# Design review of a minibinder against a bdelloid F-box domain-containing protein

The binder covers a surface near the C-terminus of an F-box domain-containing protein from Bdelloidea, where hydrophobic side chains lie between a helix and an exposed strand edge.

Target sequence: MSNQLESSDWSSSDKKLSANLEKKMITITIFEDLSNELLFNIFEYFDAYQLHSTFRQLNNRFNSLLTKVRVHFDLDPIPLNEFFSFVLSLNHHQILSFTSRKLEKTRSWLFDNDDVLQQFSKISALTLFDVTYGIINRLHERLPSLKSTLIYVNVAGM

Starting binder, 64 residues: MKKFKVRVKYKGKIAEAEVESESAWETLAELMNLIEKHPDGEPIPFGNGEIYSKDLEDIAIKEI

Predicted complex (target, then binder):
């Protein structure tokens, strides 16, 4: 049987689907031989969304690892149309840190959703760029008992 | 109560202090309230120096 990846007459949509399947096969080939310990070390170089978009639904092994890995959450790379389904799919105990450069300008509506906020109730580190006093106060009002050990804030207008 | 190291940078200058607080989060809230209460141009005593509400660049808080 011929491989669909070699069709020269495919539409743009068909070529995109074929490239996606090839990318998944390459990812499995590269990473499946590695130990779990080495994979967890590699996973630390990915933000949470990048990690899941690369490894989710490749096989049962990777899916199991993704339920156990501690992740660093970066808000900014997540497409808006995927945000709520992605954030709510995570176990809040897995989320170690939260980082954003876009929170104040484009994502401040996130603080209107209690289920989303609770996903970050266990973070140990918070890193915010380009924020004002107002957004910090809103965060403190909504998560007053956050026990983070590390905070970095860069102030807007600099 | 826990101990936190607080570093404030403004206009290229750095001021540091150690504070006792229940969390880094509460420390940040208290610092921001202190800064807001002082008009632009008033020095605010902080650790080994002074900070100003104007030209604030960043704040870093770490448990020690």
């Amino acid at each position: 049987m011929s491989n669909q990846l070699e069709s020269s007459d495919w539409s743009s949509s068909d070529k995109k689907l074929s490239a996606n399947l090839e990318k998944k096969m390459i990812t499995i080939t590269i990473f499946e031989d590695l130990s779990n310990e080495l994979l967890f070390n590699i996973f630390e170089y990915f933000d949470a969304y990048q990690l899941h978009s690369t490894f989710r639904q490749l096989n049962n092994r990777f899916n199991s690892l993704l339920t156990k890995v501690r992740v660093h959450f970066d808000l900014d790379p997540i497409p808006l149309n995927e945000f709520f389904s992605f954030v709510l799919s995570l176990n809040h105990h897995q989320i170690l840190s939260f980082t954003s450069r876009k929170l104040e300008k484009t994502r401040s509506w996130l603080f209107d959703n209690d289920d989303v906020l609770q996903q970050f109730s266990k973070i140990s580190a918070l890193t915010l760029f380009d924020v004002t006093y107002g957004i910090i106060n809103r965060l403190h009002e909504r998560l007053p008992s956050l026990k983070s050990t590390l905070i970095y804030v860069n102030v807007a207008g600099m | 109560m826990k101990k936190f190291k607080v570093r404030v940078k403004y206009k290229g200058k750095i001021a540091e202090a150690e504070v006792e607080s229940e969390s880094a989060w509460e420390t940040l809230a208290e610092l921001m309230n202190l800064i807001e209460k002082h008009p632009d141009g008033e020095p605010i005593p902080f650790g080994n120096g002074e900070i100003y509400s104007k030209d604030l660049e960043d704040i870093a808080i770490k448990e020690i």

All structures and binding effects here are computed, not measured. Residues numbered above 100 are the target's, and the rest are the binder's.

At the start, the binder's helix lays Trp25, Leu28 and Met32 across a patch that includes target Ile136, Leu139 and Ile151. Its last strand pairs with the target backbone from Thr149 to Val155.

1. A24H/E36M/I59Y changes Ala24, which rests on Thr149 and Ile151, Glu36, which has no lasting contact, and Ile59, which pairs with the Val153 backbone. The predicted call is that binding is sharply down. No reliable complex emerges. Larger rings at 24 or 59 may crowd the interface, but their effects cannot be separated.

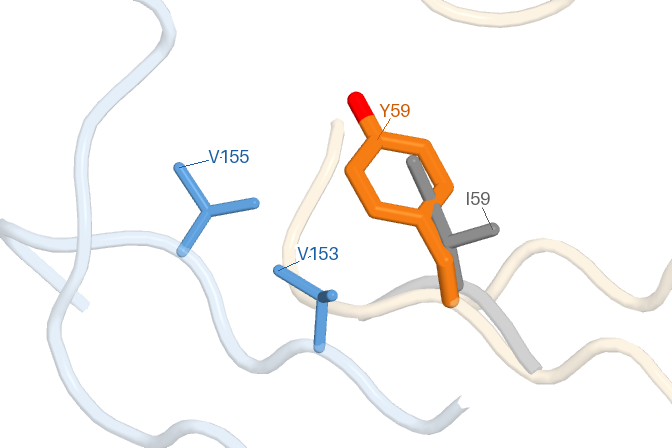
I59Y overlaid on the earlier pose near Val153 and Val155, with the old side chain gray, the new one orange and target residues blue. Each close-up shows one of several predicted models, with close polar atoms joined by dashes; the text follows the consensus of the predictions, so the two can differ.

2. E36V alone replaces the helix glutamate, which has no steady partner. The binder bearing it is predicted to stick about as well as the working design, still the starting sequence. Valine finds no partner either, which probably explains the tie, and it is not kept.

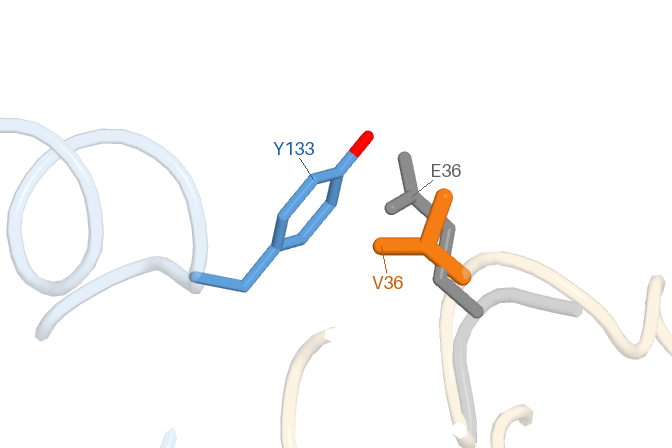
E36V beside target Tyr133.

3. D40N removes the charge from a loop residue away from the target. It is predicted to roughly preserve affinity. Asn40 also stays clear, and the hydrogen bond from Glu26 to target His140 disappears at no evident cost. The working design keeps Asp40.

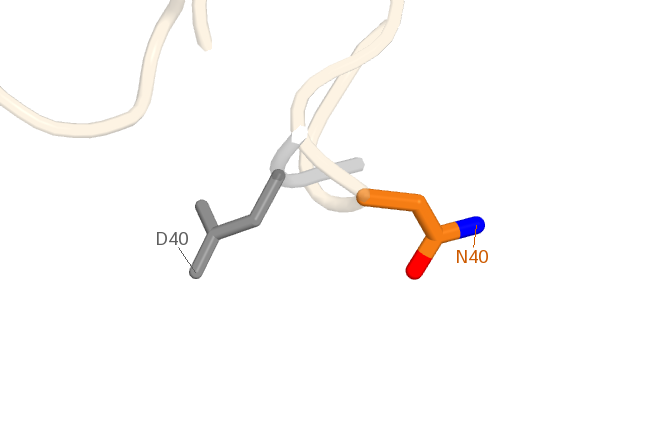
D40N, with no target residue close enough to draw.

4. E57V/D58L/K62S alters the last strand, where Glu57 bonds through its backbone to Asn154 and Val155 and touches Met158, Asp58 bonds to Tyr152 and touches Asn154, and Lys62 lies on Leu150. Computed binding is far down. The Val155 pairing survives and Leu58 still meets both neighbours, but the Tyr152 and Asn154 bonds vanish and Ser62 hardly reaches Leu150. Lost polar bonds and thinner packing may both contribute.

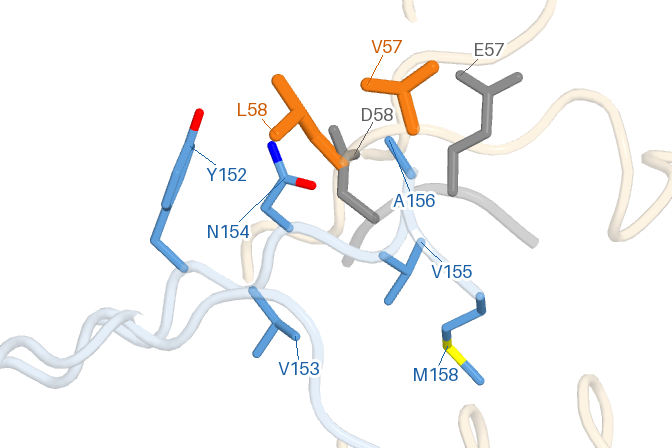
D58L and E57V along target Tyr152 to Ala156 and Met158.

5. A24I/I61K/E63W replaces Ala24, tucked against Thr149 and Ile151, and Ile61 and Glu63, which pair with the Ile151 and Thr149 backbones respectively. This binder is expected to stick far worse than the working design. Its placement is uncertain, though extra bulk at 24 or a charge beside hydrophobic residues at 61 could be responsible.

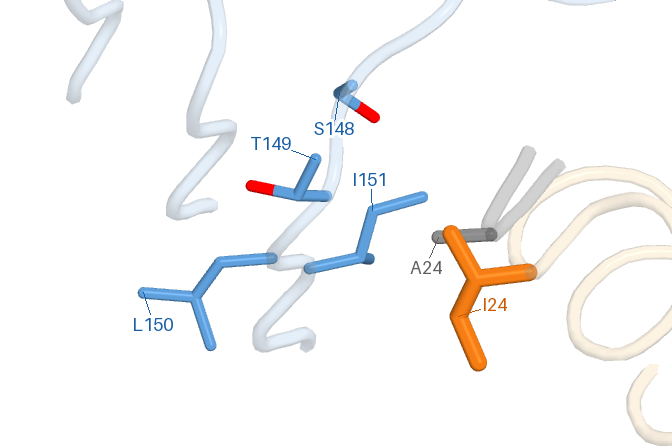
A24I overlaid on the earlier pose beside target Ser148 to Ile151.

6. A29K lengthens a helix alanine that touches target His140. It is predicted to enhance affinity and enters the working design. Lys29 keeps that contact, perhaps covering more of the ring with its long chain. Hydrogen bonds also appear from the Trp25 backbone to Ser148 and from Glu36 to Asn137, while the Trp25–Pro144 contact and Glu26–His140 bond go, so the benefit may be partly indirect.

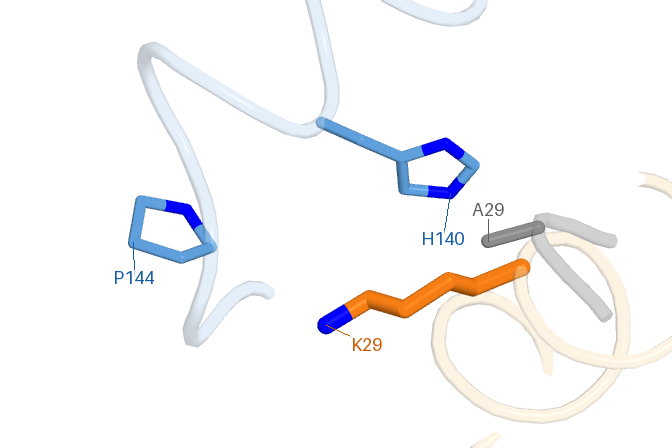
A29K with target His140 and Pro144.

7. S23Y/W25G/D58V changes Ser23, which grazes Leu146 to Ser148, Trp25, which nestles among Leu126, Leu139, His140, Leu146 and Ile151, and Asp58, which bonds to Tyr152. Modelled binding falls steeply, and no dependable pose remains. Glycine would leave the tryptophan's pocket empty and could loosen the helix, a likely cause that this design does not isolate.

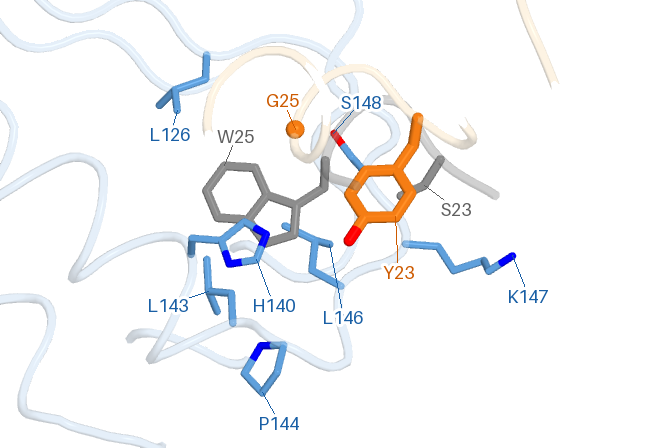
W25G and S23Y with target residues including Leu126, His140 and Leu146.

8. F4L/R7A/A24D changes Phe4, which brushes Ser148 and Thr149, Arg7, which has no stable contact, and Ala24, which now pairs with the Ser148 backbone besides touching Thr149 and Ile151. The binder is predicted to hold much less well than the working design. Asp24 retains only Ile151, and Trp25 loses its bonds to Leu143 and Ser148. A carboxylate in this snug spot plausibly displaces the helix, despite some new contacts along it.

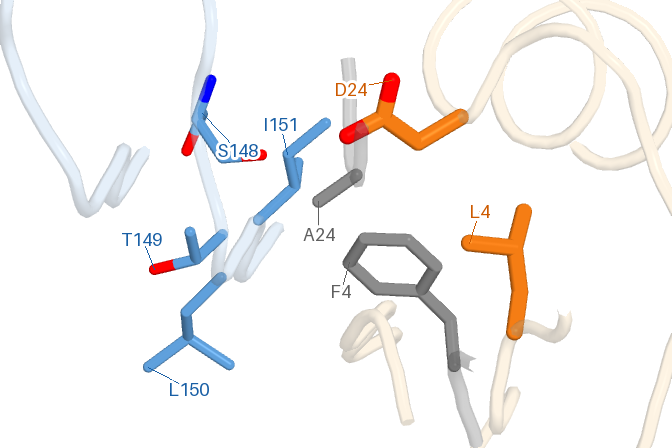
A24D and F4L near target Ser148 to Ile151.

9. F4I/M32R/I61V replaces the peripheral Phe4, Met32 on Tyr133 and Ile136, and Ile61, the backbone partner of Ile151. It is predicted to reduce affinity greatly. There is no trustworthy pose to inspect, but placing arginine's charge against Ile136 is a reasonable suspect.

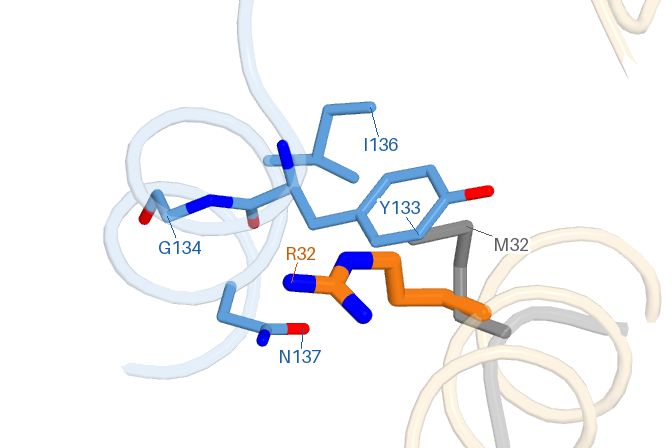
M32R overlaid on the earlier pose near target Tyr133, Gly134, Ile136 and Asn137.

10. M32P/L56I/E63K changes the same methionine, loop residue Leu56 on Tyr133 and Val155, and Glu63 on Thr149. The computed call is that binding is down. Lys63 preserves its predecessor's contacts, but Pro32 leaves the target and Ile56 only skims it. Lost hydrophobic packing and proline's strain on the helix are the likelier causes.

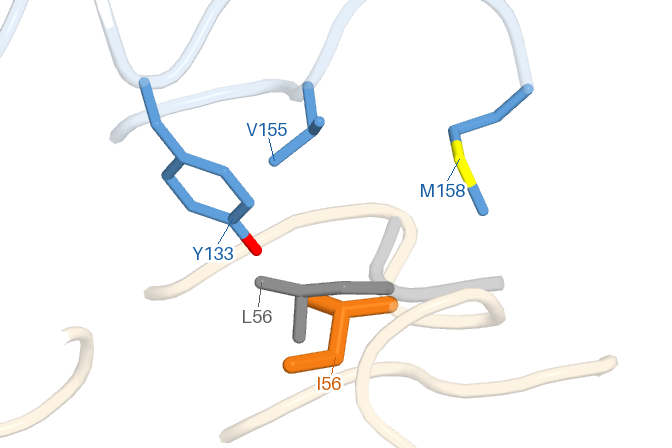
L56I with target Tyr133, Val155 and Met158.

11. A24V/M32V/K62L changes Ala24 beside Ser148, Thr149 and Ile151, Met32 on Tyr133 and Ile136, and Lys62 on Leu150. This binder is modelled to stick far worse than the working design. Leu62 keeps Leu150, but Val24 holds only Ile151 and Val32 trades Ile136 for Met158. Branched valine may fit these helix positions poorly despite being hydrophobic.

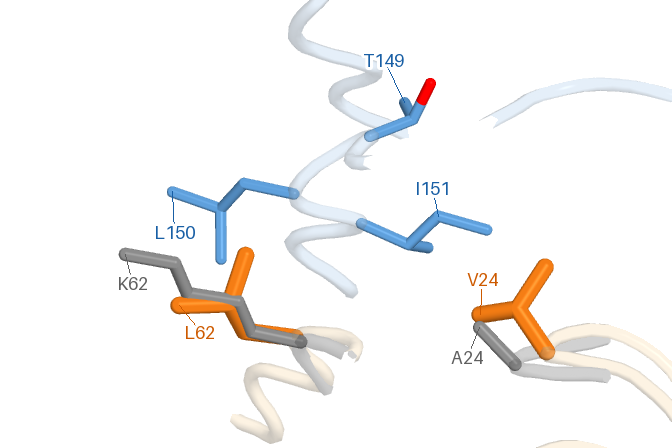
A24V and K62L near target Thr149 to Ile151, with the old binder overlaid on the new pose.

12. I35A/D58E/A60E alters Ile35 on Tyr133, Asp58 on Tyr152 and Asn154, and Ala60, which just reaches Ile151 and Tyr152. It is predicted to reduce affinity. The new residues make only glancing contacts, and the bonds to Tyr152 and Ser148 are lost. The design seems to give up packing and polar contacts without replacing them.

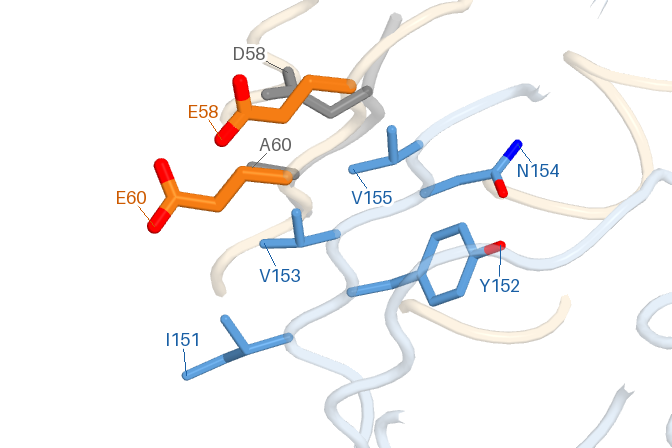
D58E and A60E along target Ile151 to Val155.

13. E57Y/A60M/K62A changes Glu57, bonded through its backbone to Asn154 and Val155, the lightly engaged Ala60, and Lys62 on Leu150. Predicted binding is down. Tyr57 keeps those bonds but adds nothing, Met60 and Ala62 merely brush the target, and the Trp25–Ser148 and Glu36–Asn137 bonds go. The added bulk apparently cannot offset these losses.

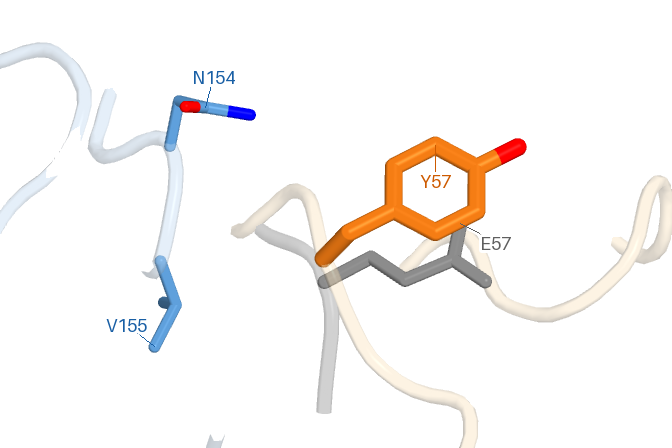
E57Y beside target Asn154 and Val155.

14. E26N/N33D/D58E replaces helix residues Glu26 and Asn33, both without steady partners, and Asp58 on Tyr152 and Asn154. The binder is predicted to stick better than the working design and succeeds it. Asn26 hydrogen-bonds to His140, Asp33 to Tyr133 and Lys29 to Asn137, which Glu36 releases. Glu58 keeps the Tyr152 bond. The helix's new polar contacts are a plausible explanation, since D58E also appears in design 12, but no substitution is isolated.

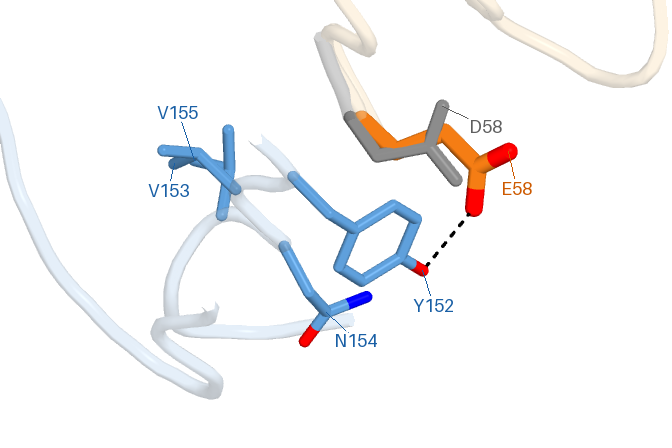
D58E along target Tyr152 to Val155.

15. W25H/L28K/E63M changes the pocket-filling Trp25, Leu28 on Ile136, Ile151 and Val153, and Glu63 on Thr149. It is predicted to reduce affinity severely, and no credible complex forms. Histidine probably underfills the pocket, while lysine would bring charge into a nonpolar patch.

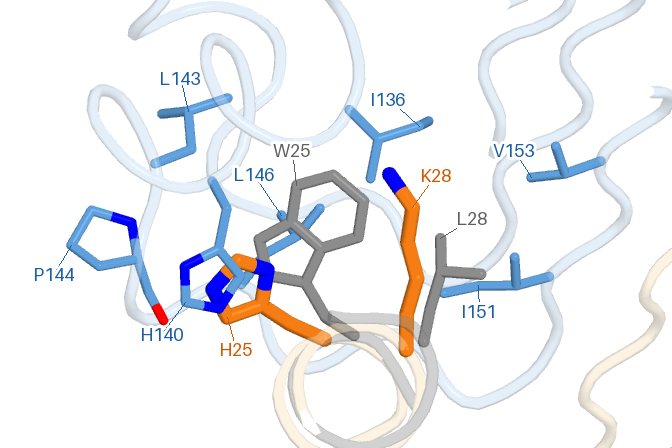
W25H and L28K overlaid on the earlier pose near target residues including Ile136, His140 and Ile151.

16. F4V/I44V/A60D changes Phe4, which grazes Ser148 and Thr149, Ile44, which is off the interface, and Ala60, which skims Ile151 and Tyr152. The predicted call is that binding is up, and all three are kept. Asp60 hydrogen-bonds to Tyr152 and Asn154, while neither valine engages the target. The strand pairing slides by two residues, so Ile59 now faces Val155. Ala24 loses its contacts, and Trp25 gains Lys147 and Leu150. Asp60 may favor this register, although the valines could contribute indirectly.

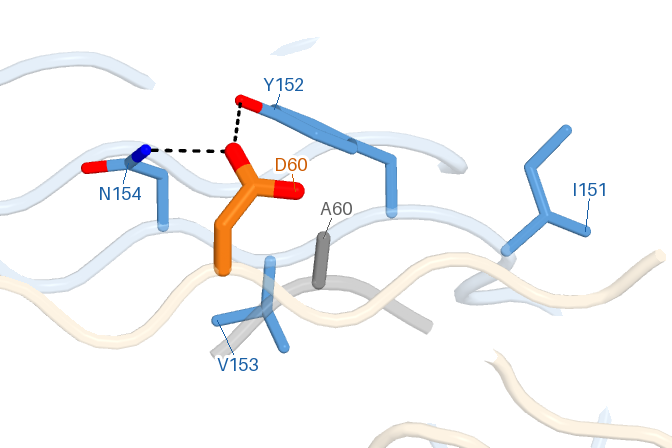
A60D along target Ile151 to Asn154.

The best design overall is design 16, carrying F4V/E26N/A29K/N33D/I44V/D58E/A60D. It is predicted to bind far better than the start, with a confidently modelled interface.

Final sequence: MKKVKVRVKYKGKIAEAEVESESAWNTLKELMDLIEKHPDGEPVPFGNGEIYSKDLEEIDIKEI

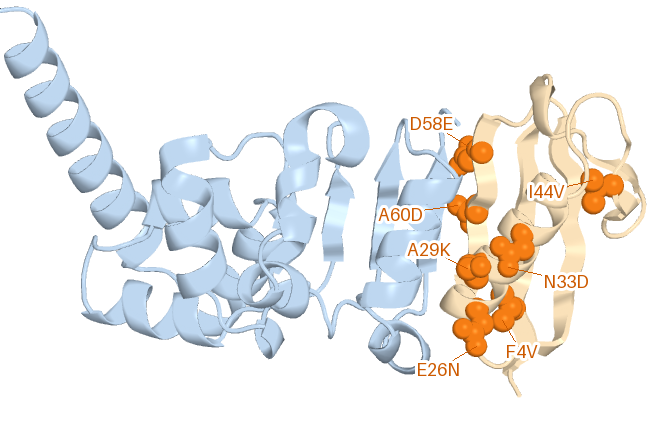
The final complex, with the target pale blue, the binder pale orange and side chains that differ from the start as orange spheres.

The predictions favor a hydrophobic helix face, with a large aromatic at binder position 25 among Leu126, Leu139 and Leu146, leucine at 28 and flexible methionine at 32 against Ile136. Around it they favor polar partners: Asn26 for His140, Lys29 for Asn137 and His140, and Asp33 for Tyr133. Only A29K shows its predicted benefit in isolation.

They also favor an edge strand whose positions 57, 59, 61 and 63 pair with the backbones of Gly157, Val155, Val153 and Ile151, with acidic side chains at 58 and 60 meeting Asn154 and Tyr152. Combined substitutions suggest avoiding a smaller residue at 25, positive charge at 28, 32 or 61, and proline in the helix. Every design enlarging Ala24 is predicted to bind far worse, though all precede the register shift, which takes that residue out of steady contact.